Scientist: A tyrosine sits just after a glycine in a loop near the end of this target, a NUDIX hydrolase from a Leptospiraceae bacterium. I want a nanobody against it.

The target sequence is MAPGFFQITLKVFLVNADRDLLVLRDAKQQCGDLPGGRLDPGEIYQPFTRSIERELREELGTRWKYRLIDTQQPCFVFPHFIQESDSEALGLAFRAEYLSGDLTLSDEHDRMEWVSLSDYDPRGYFPAYLVDAVLEFQKSYASGLRNGYEAD

The starting nanobody is QVQLVESGGGLVQTGDSLRLSCAASGRTSNINFMGWFRQAPGKERELVAAISWFDGYPYYADFAKGRFTISRDNAKNMLYLRMSSLKPEDTAVYYCAATDSFNIKSLSRGKSYWGQGTQVTVSS

Predicted complex (target, then binder):
Amino acid sequence: MAPGFFQITLKVFLVNADRDLLVLRDAKQQCGDLPGGRLDPGEIYQPFTRSIERELREELGTRWKYRLIDTQQPCFVFPHFIQESDSEALGLAFRAEYLSGDLTLSDEHDRMEWVSLSDYDPRGYFPAYLVDAVLEFQKSYASGLRNGYEAD
Amino acid sequence: QVQLVESGGGLVQTGDSLRLSCAASGRTSNINFMGWFRQAPGKERELVAAISWFDGYPYYADFAKGRFTISRDNAKNMLYLRMSSLKPEDTAVYYCAATDSFNIKSLSRGKSYWGQGTQVTVSS
Repeated sequence: MAPGFFQITLKVFLVNADRDLLVLRDAKQQCGDLPGGRLDPGEIYQPFTRSIERELREELGTRWKYRLIDTQQPCFVFPHFIQESDSEALGLAFRAEYLSGDLTLSDEHDRMEWVSLSDYDPRGYFPAYLVDAVLEFQKSYASGLRNGYEAD
Repeated sequence: QVQLVESGGGLVQTGDSLRLSCAASGRTSNINFMGWFRQAPGKERELVAAISWFDGYPYYADFAKGRFTISRDNAKNMLYLRMSSLKPEDTAVYYCAATDSFNIKSLSRGKSYWGQGTQVTVSS
């Protein structure tokens, strides 16, 4: 049995001080998306933070400030099927904090919105594989809150 | 701007069925969610049901589950609510709403478009 071929895709869960998640609209598919994308050739030989920074610069511009959180490993991983290329990818979830500045969308996305993590429902907007990833992030984020000051 | 016009309300008896319609017009290309709300005299407006405009995923208030069905026809820009097993407590003005937000909660809280309402009265 031969090994499978899988692409690697990075998705960034960008959260602001009000605990809102940045959600994008894919300009082509008109569905929910997150900042990020597939690794370029050769990027597996460098820290993922470089690829994350490239994606954030390309998709959200350079006139803003953020902080990547816990970049030594992804928060979690998730399966991703890429319909346009009929291919499988492993999704890596990373967290970032929005600090300040102006976000400027690329041609890949035509809208953005900050949605409250505590009461956002990703169903009905995101593609199925991203629904599961957003739900996992919400659960992970709530567990962190429960383990911090407000948790018992 | 988006304009919403409800129709199909009326006077019915307990146990009857009724179908409400909402026609959407104007700049409808950015609508992400549509829904039905109702308001009885002296009460706050409450969600009845909502639907994703992309994939038709439905949301129901607890009192509507099993009795009401929300649906859409994207080609005609129509939203529907089929109400069955109607009770006197379902008497209210029913409003159609739409939002271009990615968050369904914006139907009730954010910038949303509203129709003028259609009266449903359920007699004993």

Colleague: Every structure and binding effect here is computed, not measured. Numbering runs sequentially along each chain, without an antibody scheme. Each trial edits the template, our best nanobody so far, and is judged against it.

Scientist: Take Ser52→Thr in CDR2. The starting nanobody has no reliable pose, so Ser52 has no known partners. Is that a predicted gain or loss for binding?

Colleague: A loss. The pose stays uncertain, so no contacts explain it.

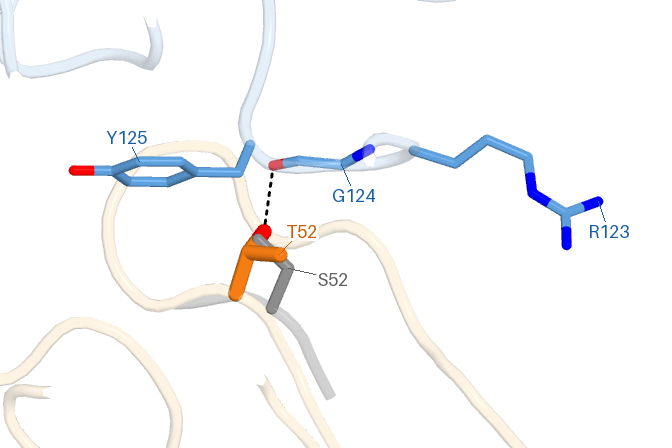
Ser52→Thr near target Arg123, Gly124 and Tyr125, with the old side chain gray, the new one orange and the target's residues blue. Here and below, any dashes link polar atoms that lie close in one sampled model; a bond that most other predictions lack is treated as absent in the text.

Scientist: Asp55 in CDR2 likewise has no known partners. Does Asp55→Asn do anything to predicted binding?

Colleague: Yes, it strengthens it greatly, and this becomes the template. A pose emerges, with Asn55 against target Gly124 and hydrogen-bonded to the backbone of target Arg123. Removing the charge may help beside backbone carbonyls, in a target loop that already carries Asp119 and Asp121.

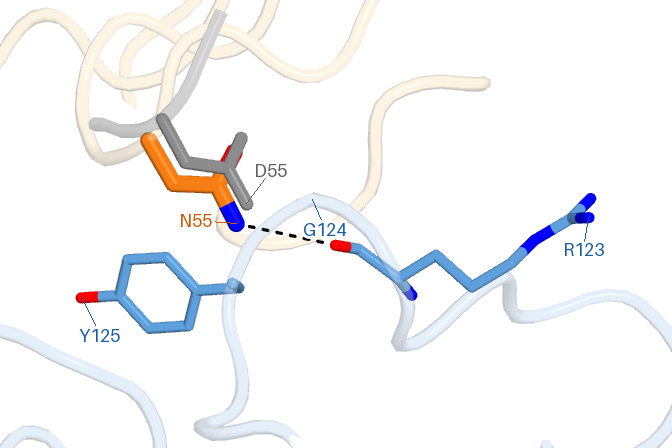
Asp55→Asn with target Arg123, Gly124 and Tyr125.

Scientist: I only have budget for variants predicted to improve binding. Ser52 now touches target Gly124 and hydrogen-bonds to its backbone. Does Ser52→Glu qualify?

Colleague: It doesn't; predicted binding drops sharply, and the pose becomes unreliable. Since threonine also fared worse, this spot may have little room beyond serine.

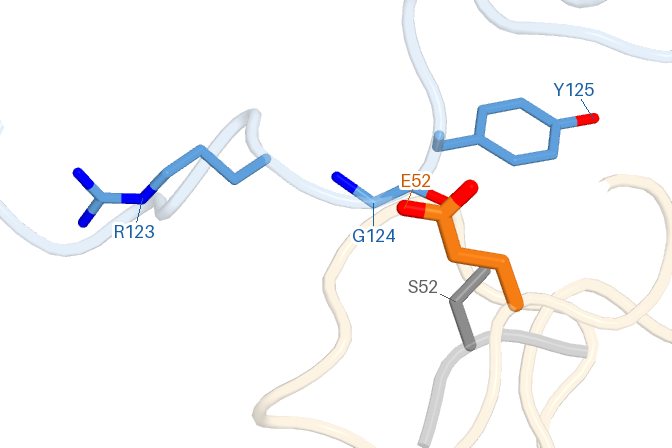
Ser52→Glu with target Arg123, Gly124 and Tyr125.

Scientist: Phe33 in CDR1 rests against target Gly124. Would Phe33→Ile be a gain or a loss?

Colleague: Neither, by prediction. Ile33 touches target Tyr125 instead. The nanobody's Asp100 gains a salt bridge to target Arg111, while its Arg109 loses one to target Asp119, so the shifts may cancel. The template keeps Phe33.

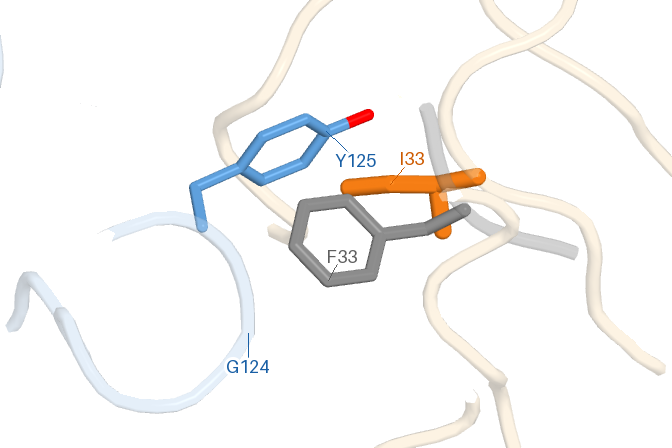
Phe33→Ile with target Gly124 and Tyr125.

Scientist: Phe54 in CDR2 contacts target Gln30, Cys31 and Tyr125. Does Phe54→His do anything at all?

Colleague: Not really, it's predicted to be neutral, so Phe54 stays. His54 keeps only Gln30, and the nanobody's Asn55 loses its contacts. Its Asn32 and Phe33 pick up target Tyr125, which may compensate.

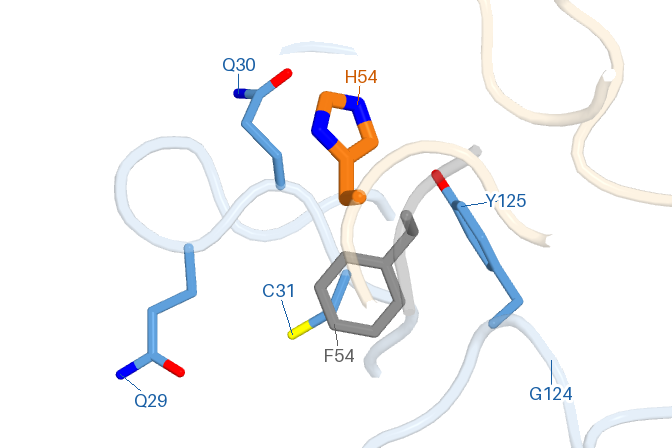
Phe54→His with target Gln29, Gln30, Cys31, Gly124 and Tyr125.

Scientist: Back to Phe33, lying against target Gly124. Does Phe33→Leu earn a place in my budget?

Colleague: It doesn't; predicted binding is flat. Leu33 makes no lasting target contact, and salt bridges shuffle elsewhere. With isoleucine neutral too, the ring here seems dispensable.

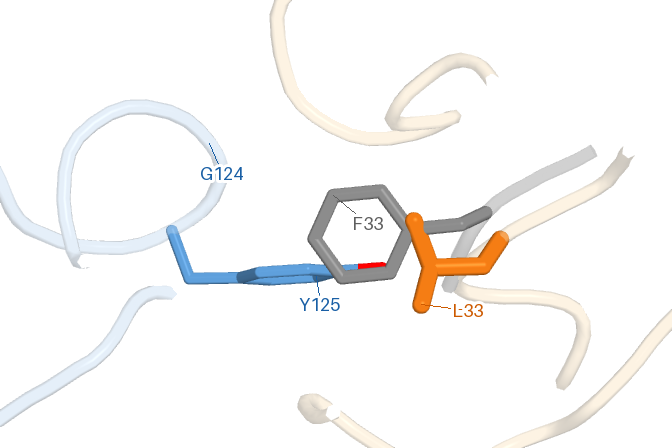
Phe33→Leu with target Gly124 and Tyr125.

Scientist: Tyr57 in CDR2 lies along target Arg123 and hydrogen-bonds to it. Is Tyr57→Glu a gain or a loss?

Colleague: A predicted loss. Glutamate could in principle pair with arginine, but Glu57 holds no steady contact, and the nanobody's Tyr59 leaves target Asp121. The ring's broad surface probably matters more than an opposite charge.

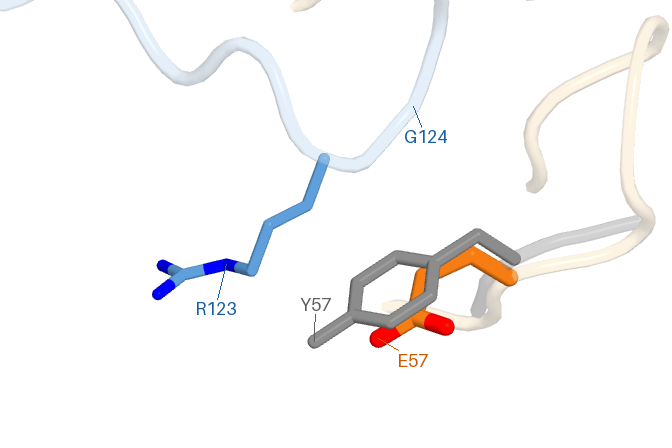
Tyr57→Glu with target Arg123 and Gly124.

Scientist: Ser101 in CDR3 hydrogen-bonds to target Glu113. Does Ser101→Trp change binding?

Colleague: Yes, it's predicted to weaken it. Trp101 keeps a hydrogen bond to Glu113 and leans on both it and target Arg111. But the nanobody's Phe102 loses its backbone hydrogen bonds to target Glu113 and Tyr120, suggesting that the bulk displaces CDR3.

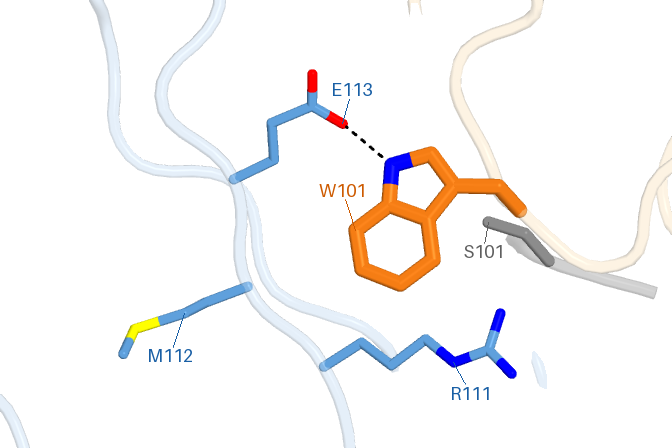
Ser101→Trp with target Arg111, Met112 and Glu113, the old binder laid onto the new pose.

Scientist: Besides making those backbone bonds, Phe102 nestles among target Val23, Arg111, Met112, Glu113 and Tyr125. Does Phe102→Arg qualify for the budget?

Colleague: It doesn't; predicted binding falls steeply, leaving no dependable pose. A positive charge probably sits badly in this partly nonpolar pocket beside target Arg111.

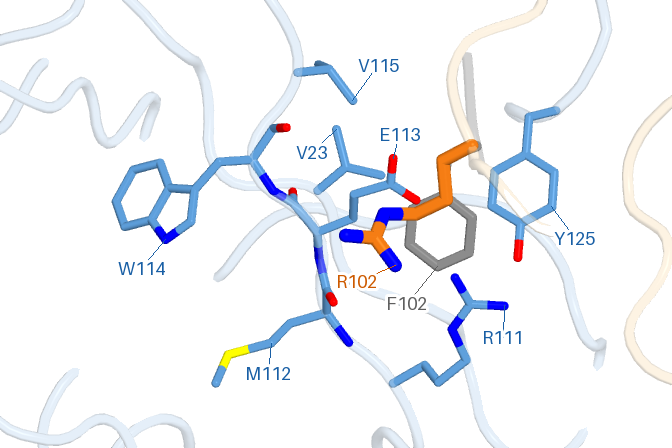
Phe102→Arg with target Val23, Arg111, Met112, Glu113, Trp114, Val115 and Tyr125, the variant laid onto the earlier design's pose.

Scientist: With phenylalanine in that same pocket, would Phe102→Ile be a gain or a loss?

Colleague: A loss in the model. Ile102 keeps both backbone bonds and reaches target Arg25, but gives up target Arg111 and Met112. Branching close to the backbone may fit the pocket poorly.

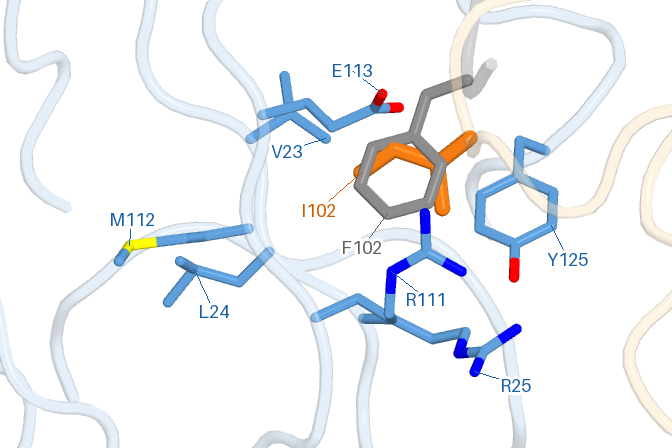
Phe102→Ile with target Val23, Leu24, Arg25, Arg111, Met112, Glu113 and Tyr125.

Scientist: Ser101 still has its hydrogen bond to target Glu113. Does Ser101→Asn have any effect?

Colleague: Yes, it greatly weakens predicted binding, and the pose is no longer credible. Serine's small hydroxyl seems to suit this spot, though contacts don't explain why asparagine fares worse than tryptophan.

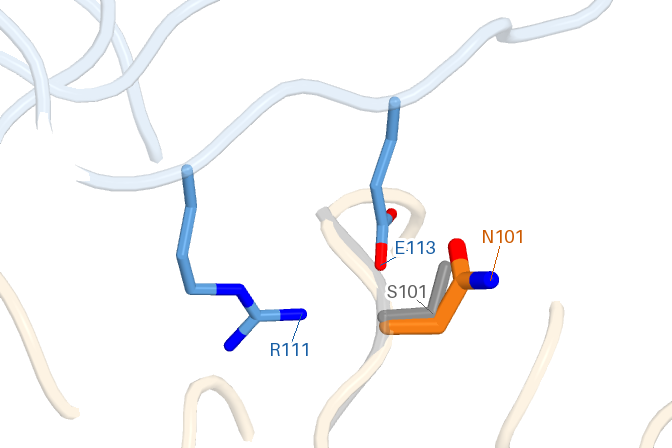
Ser101→Asn with target Arg111 and Glu113.

Scientist: Tyr57 still lies along target Arg123, hydrogen bond included. Is Tyr57→Asp worth my budget?

Colleague: It isn't; predicted binding goes far down, with no trustworthy pose. Like glutamate, aspartate trades the ring for a negative charge, and its shorter reach may make matters worse.

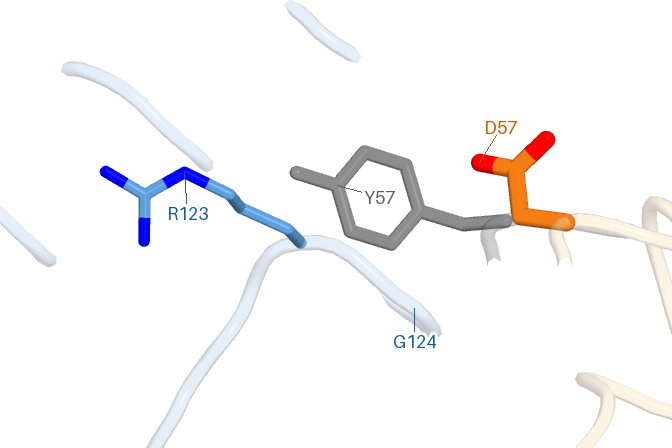
Tyr57→Asp with target Arg123 and Gly124.

Scientist: Phe102 again, with its pocket running from target Val23 to Tyr125. Is Phe102→Leu a gain or a loss?

Colleague: A predicted gain, and the new template. Leu102 touches target Val23, Arg25, Arg111, Glu113 and Tyr125, keeping the backbone bond to Glu113, though not the one to Tyr120. The nanobody's Tyr57 also gains target Gly124. Leucine branches farther out than isoleucine and keeps Arg111, so shape probably decides it.

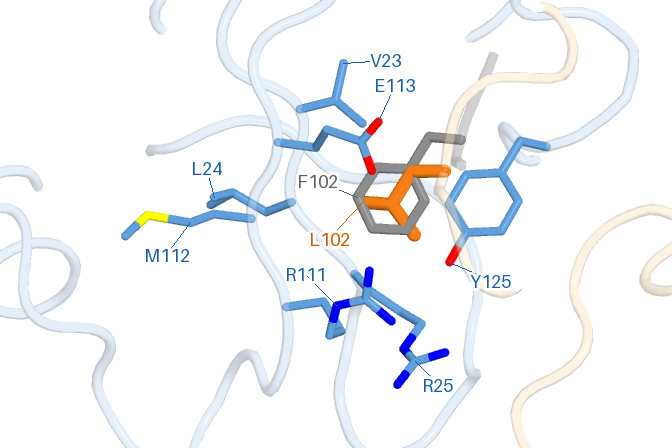
Phe102→Leu with target Val23, Leu24, Arg25, Arg111, Met112, Glu113 and Tyr125.

Scientist: Asn32 in CDR1 touches target Tyr125. Does Asn32→Trp do anything to binding?

Colleague: Yes, the prediction is weaker. Trp32 spreads over target Arg25, Gln30, Cys31 and Tyr125, so lost contact isn't the explanation. The ring may crowd this partly polar edge.

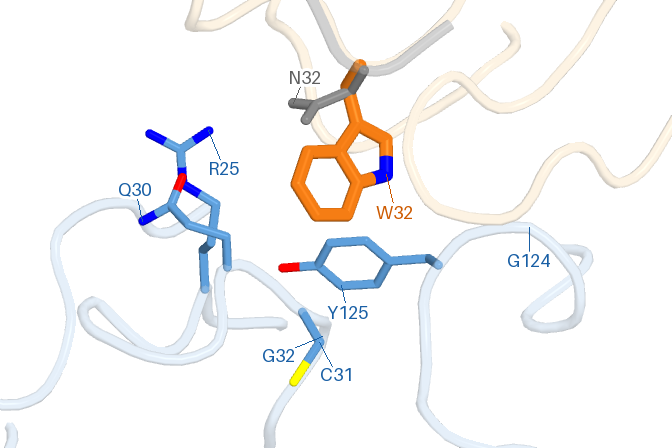
Asn32→Trp with target Arg25, Gln30, Cys31, Gly32, Gly124 and Tyr125.

Scientist: Leu102 sits among target Val23, Arg25, Arg111, Glu113 and Tyr125. Does Leu102→Tyr make the budget?

Colleague: It doesn't; predicted binding plunges and the pose becomes uncertain. Phenylalanine held a pose here, so the added hydroxyl is probably too long or too polar for the pocket.

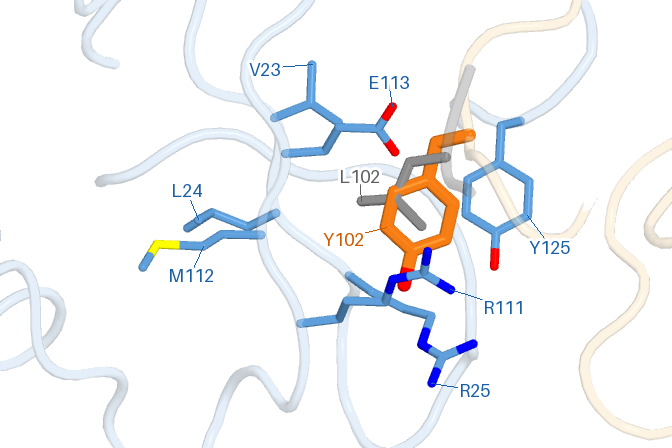
Leu102→Tyr with target Val23, Leu24, Arg25, Arg111, Met112, Glu113 and Tyr125.

Scientist: Asn32 remains against target Tyr125. Would Asn32→Ser be a gain or a loss?

Colleague: Neither, as modelled, so Asn32 stays. Ser32 only grazes target Arg25. This position appears to tolerate shrinking better than growing.

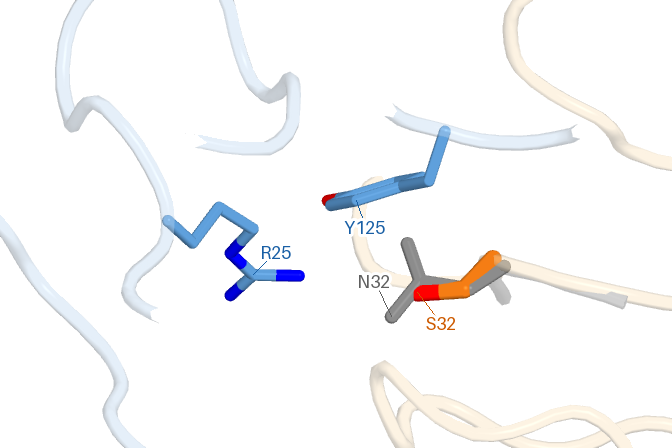
Asn32→Ser with target Arg25 and Tyr125.

Scientist: In this template Tyr57 touches target Gly124 as well as Arg123, to which it hydrogen-bonds. Does Tyr57→Glu do anything here?

Colleague: Yes, it again weakens predicted binding. Glu57 keeps Gly124 but loses Arg123, which supports the idea that an acid cannot stand in for the ring.

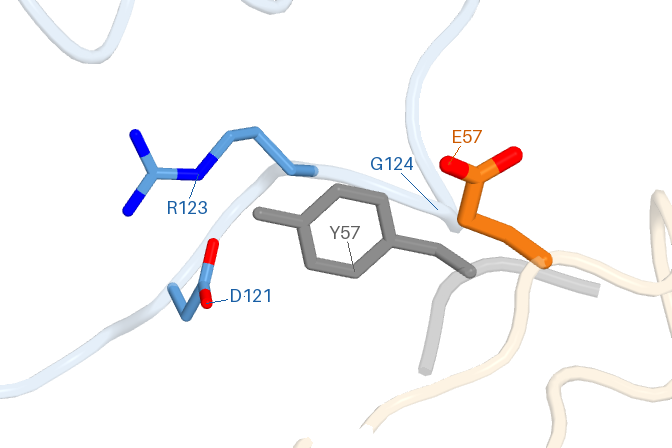
Tyr57→Glu with target Asp121, Arg123 and Gly124.

Scientist: Asn55 touches target Gly124 and hydrogen-bonds to the backbone of target Arg123. Does Asn55→Met qualify for the budget?

Colleague: It qualifies; predicted binding goes far up, and it becomes the template. Met55 stays against Gly124 without the hydrogen bond. The nanobody's Tyr59 now bonds to the Arg123 backbone, and its Asn32 to target Arg25 and Tyr125, while its Phe33, Ser52 and Phe54 each shed a contact. A flexible, nonpolar side chain may cover the glycine well and let its neighbours resettle.

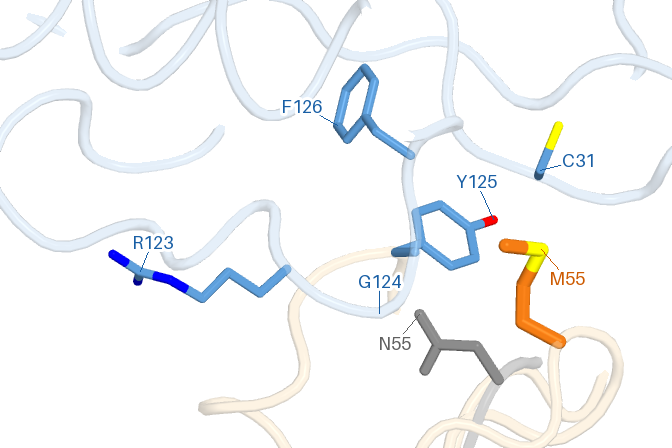
Asn55→Met with target Cys31, Arg123, Gly124, Tyr125 and Phe126.

Scientist: Which design is best overall?

Colleague: That one, carrying Asp55→Met and Phe102→Leu relative to the start. It has a confidently modelled interface and far better predicted binding.

Its sequence is QVQLVESGGGLVQTGDSLRLSCAASGRTSNINFMGWFRQAPGKERELVAAISWFMGYPYYADFAKGRFTISRDNAKNMLYLRMSSLKPEDTAVYYCAATDSLNIKSLSRGKSYWGQGTQVTVSS

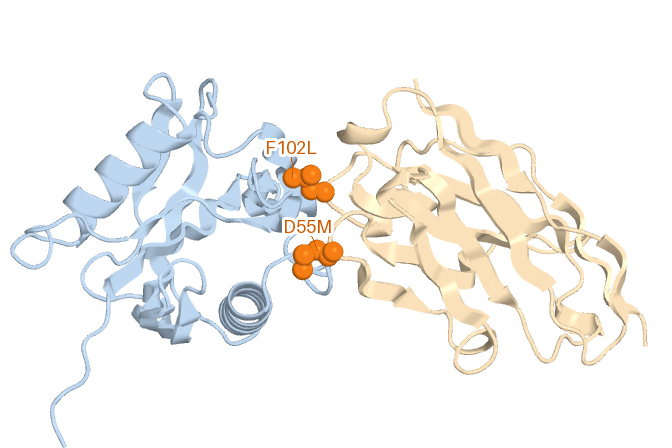
The whole final complex, with the target pale blue, the binder pale orange and the side chains that differ from the start as orange spheres.

Scientist: So what does this target want from a binder?

Colleague: The predictions favor gripping two patches. At the target's strands, they favor leucine at nanobody position 102, in the pocket that includes target Val23, Arg25, Arg111, Glu113 and Tyr125. Beside it they favor the small Ser101, hydrogen-bonded to target Glu113.

Along the target's Arg123 to Tyr125 loop, they favor an uncharged residue at nanobody position 55, methionine being the best tried, with a small serine at 52 and tyrosine's ring at 57. The nanobody's Tyr59 bonds to that loop's backbone, and its Lys105 and Arg109 pair with target Asp119, though no trial edits those three.

Nanobody positions 33 and 54 tolerate the swaps tried, and 32 accepts a small polar residue. The predictions argue against acids at 52, 55 and 57, tryptophan at 32, larger side chains at 101, and arginine, tyrosine or isoleucine at 102.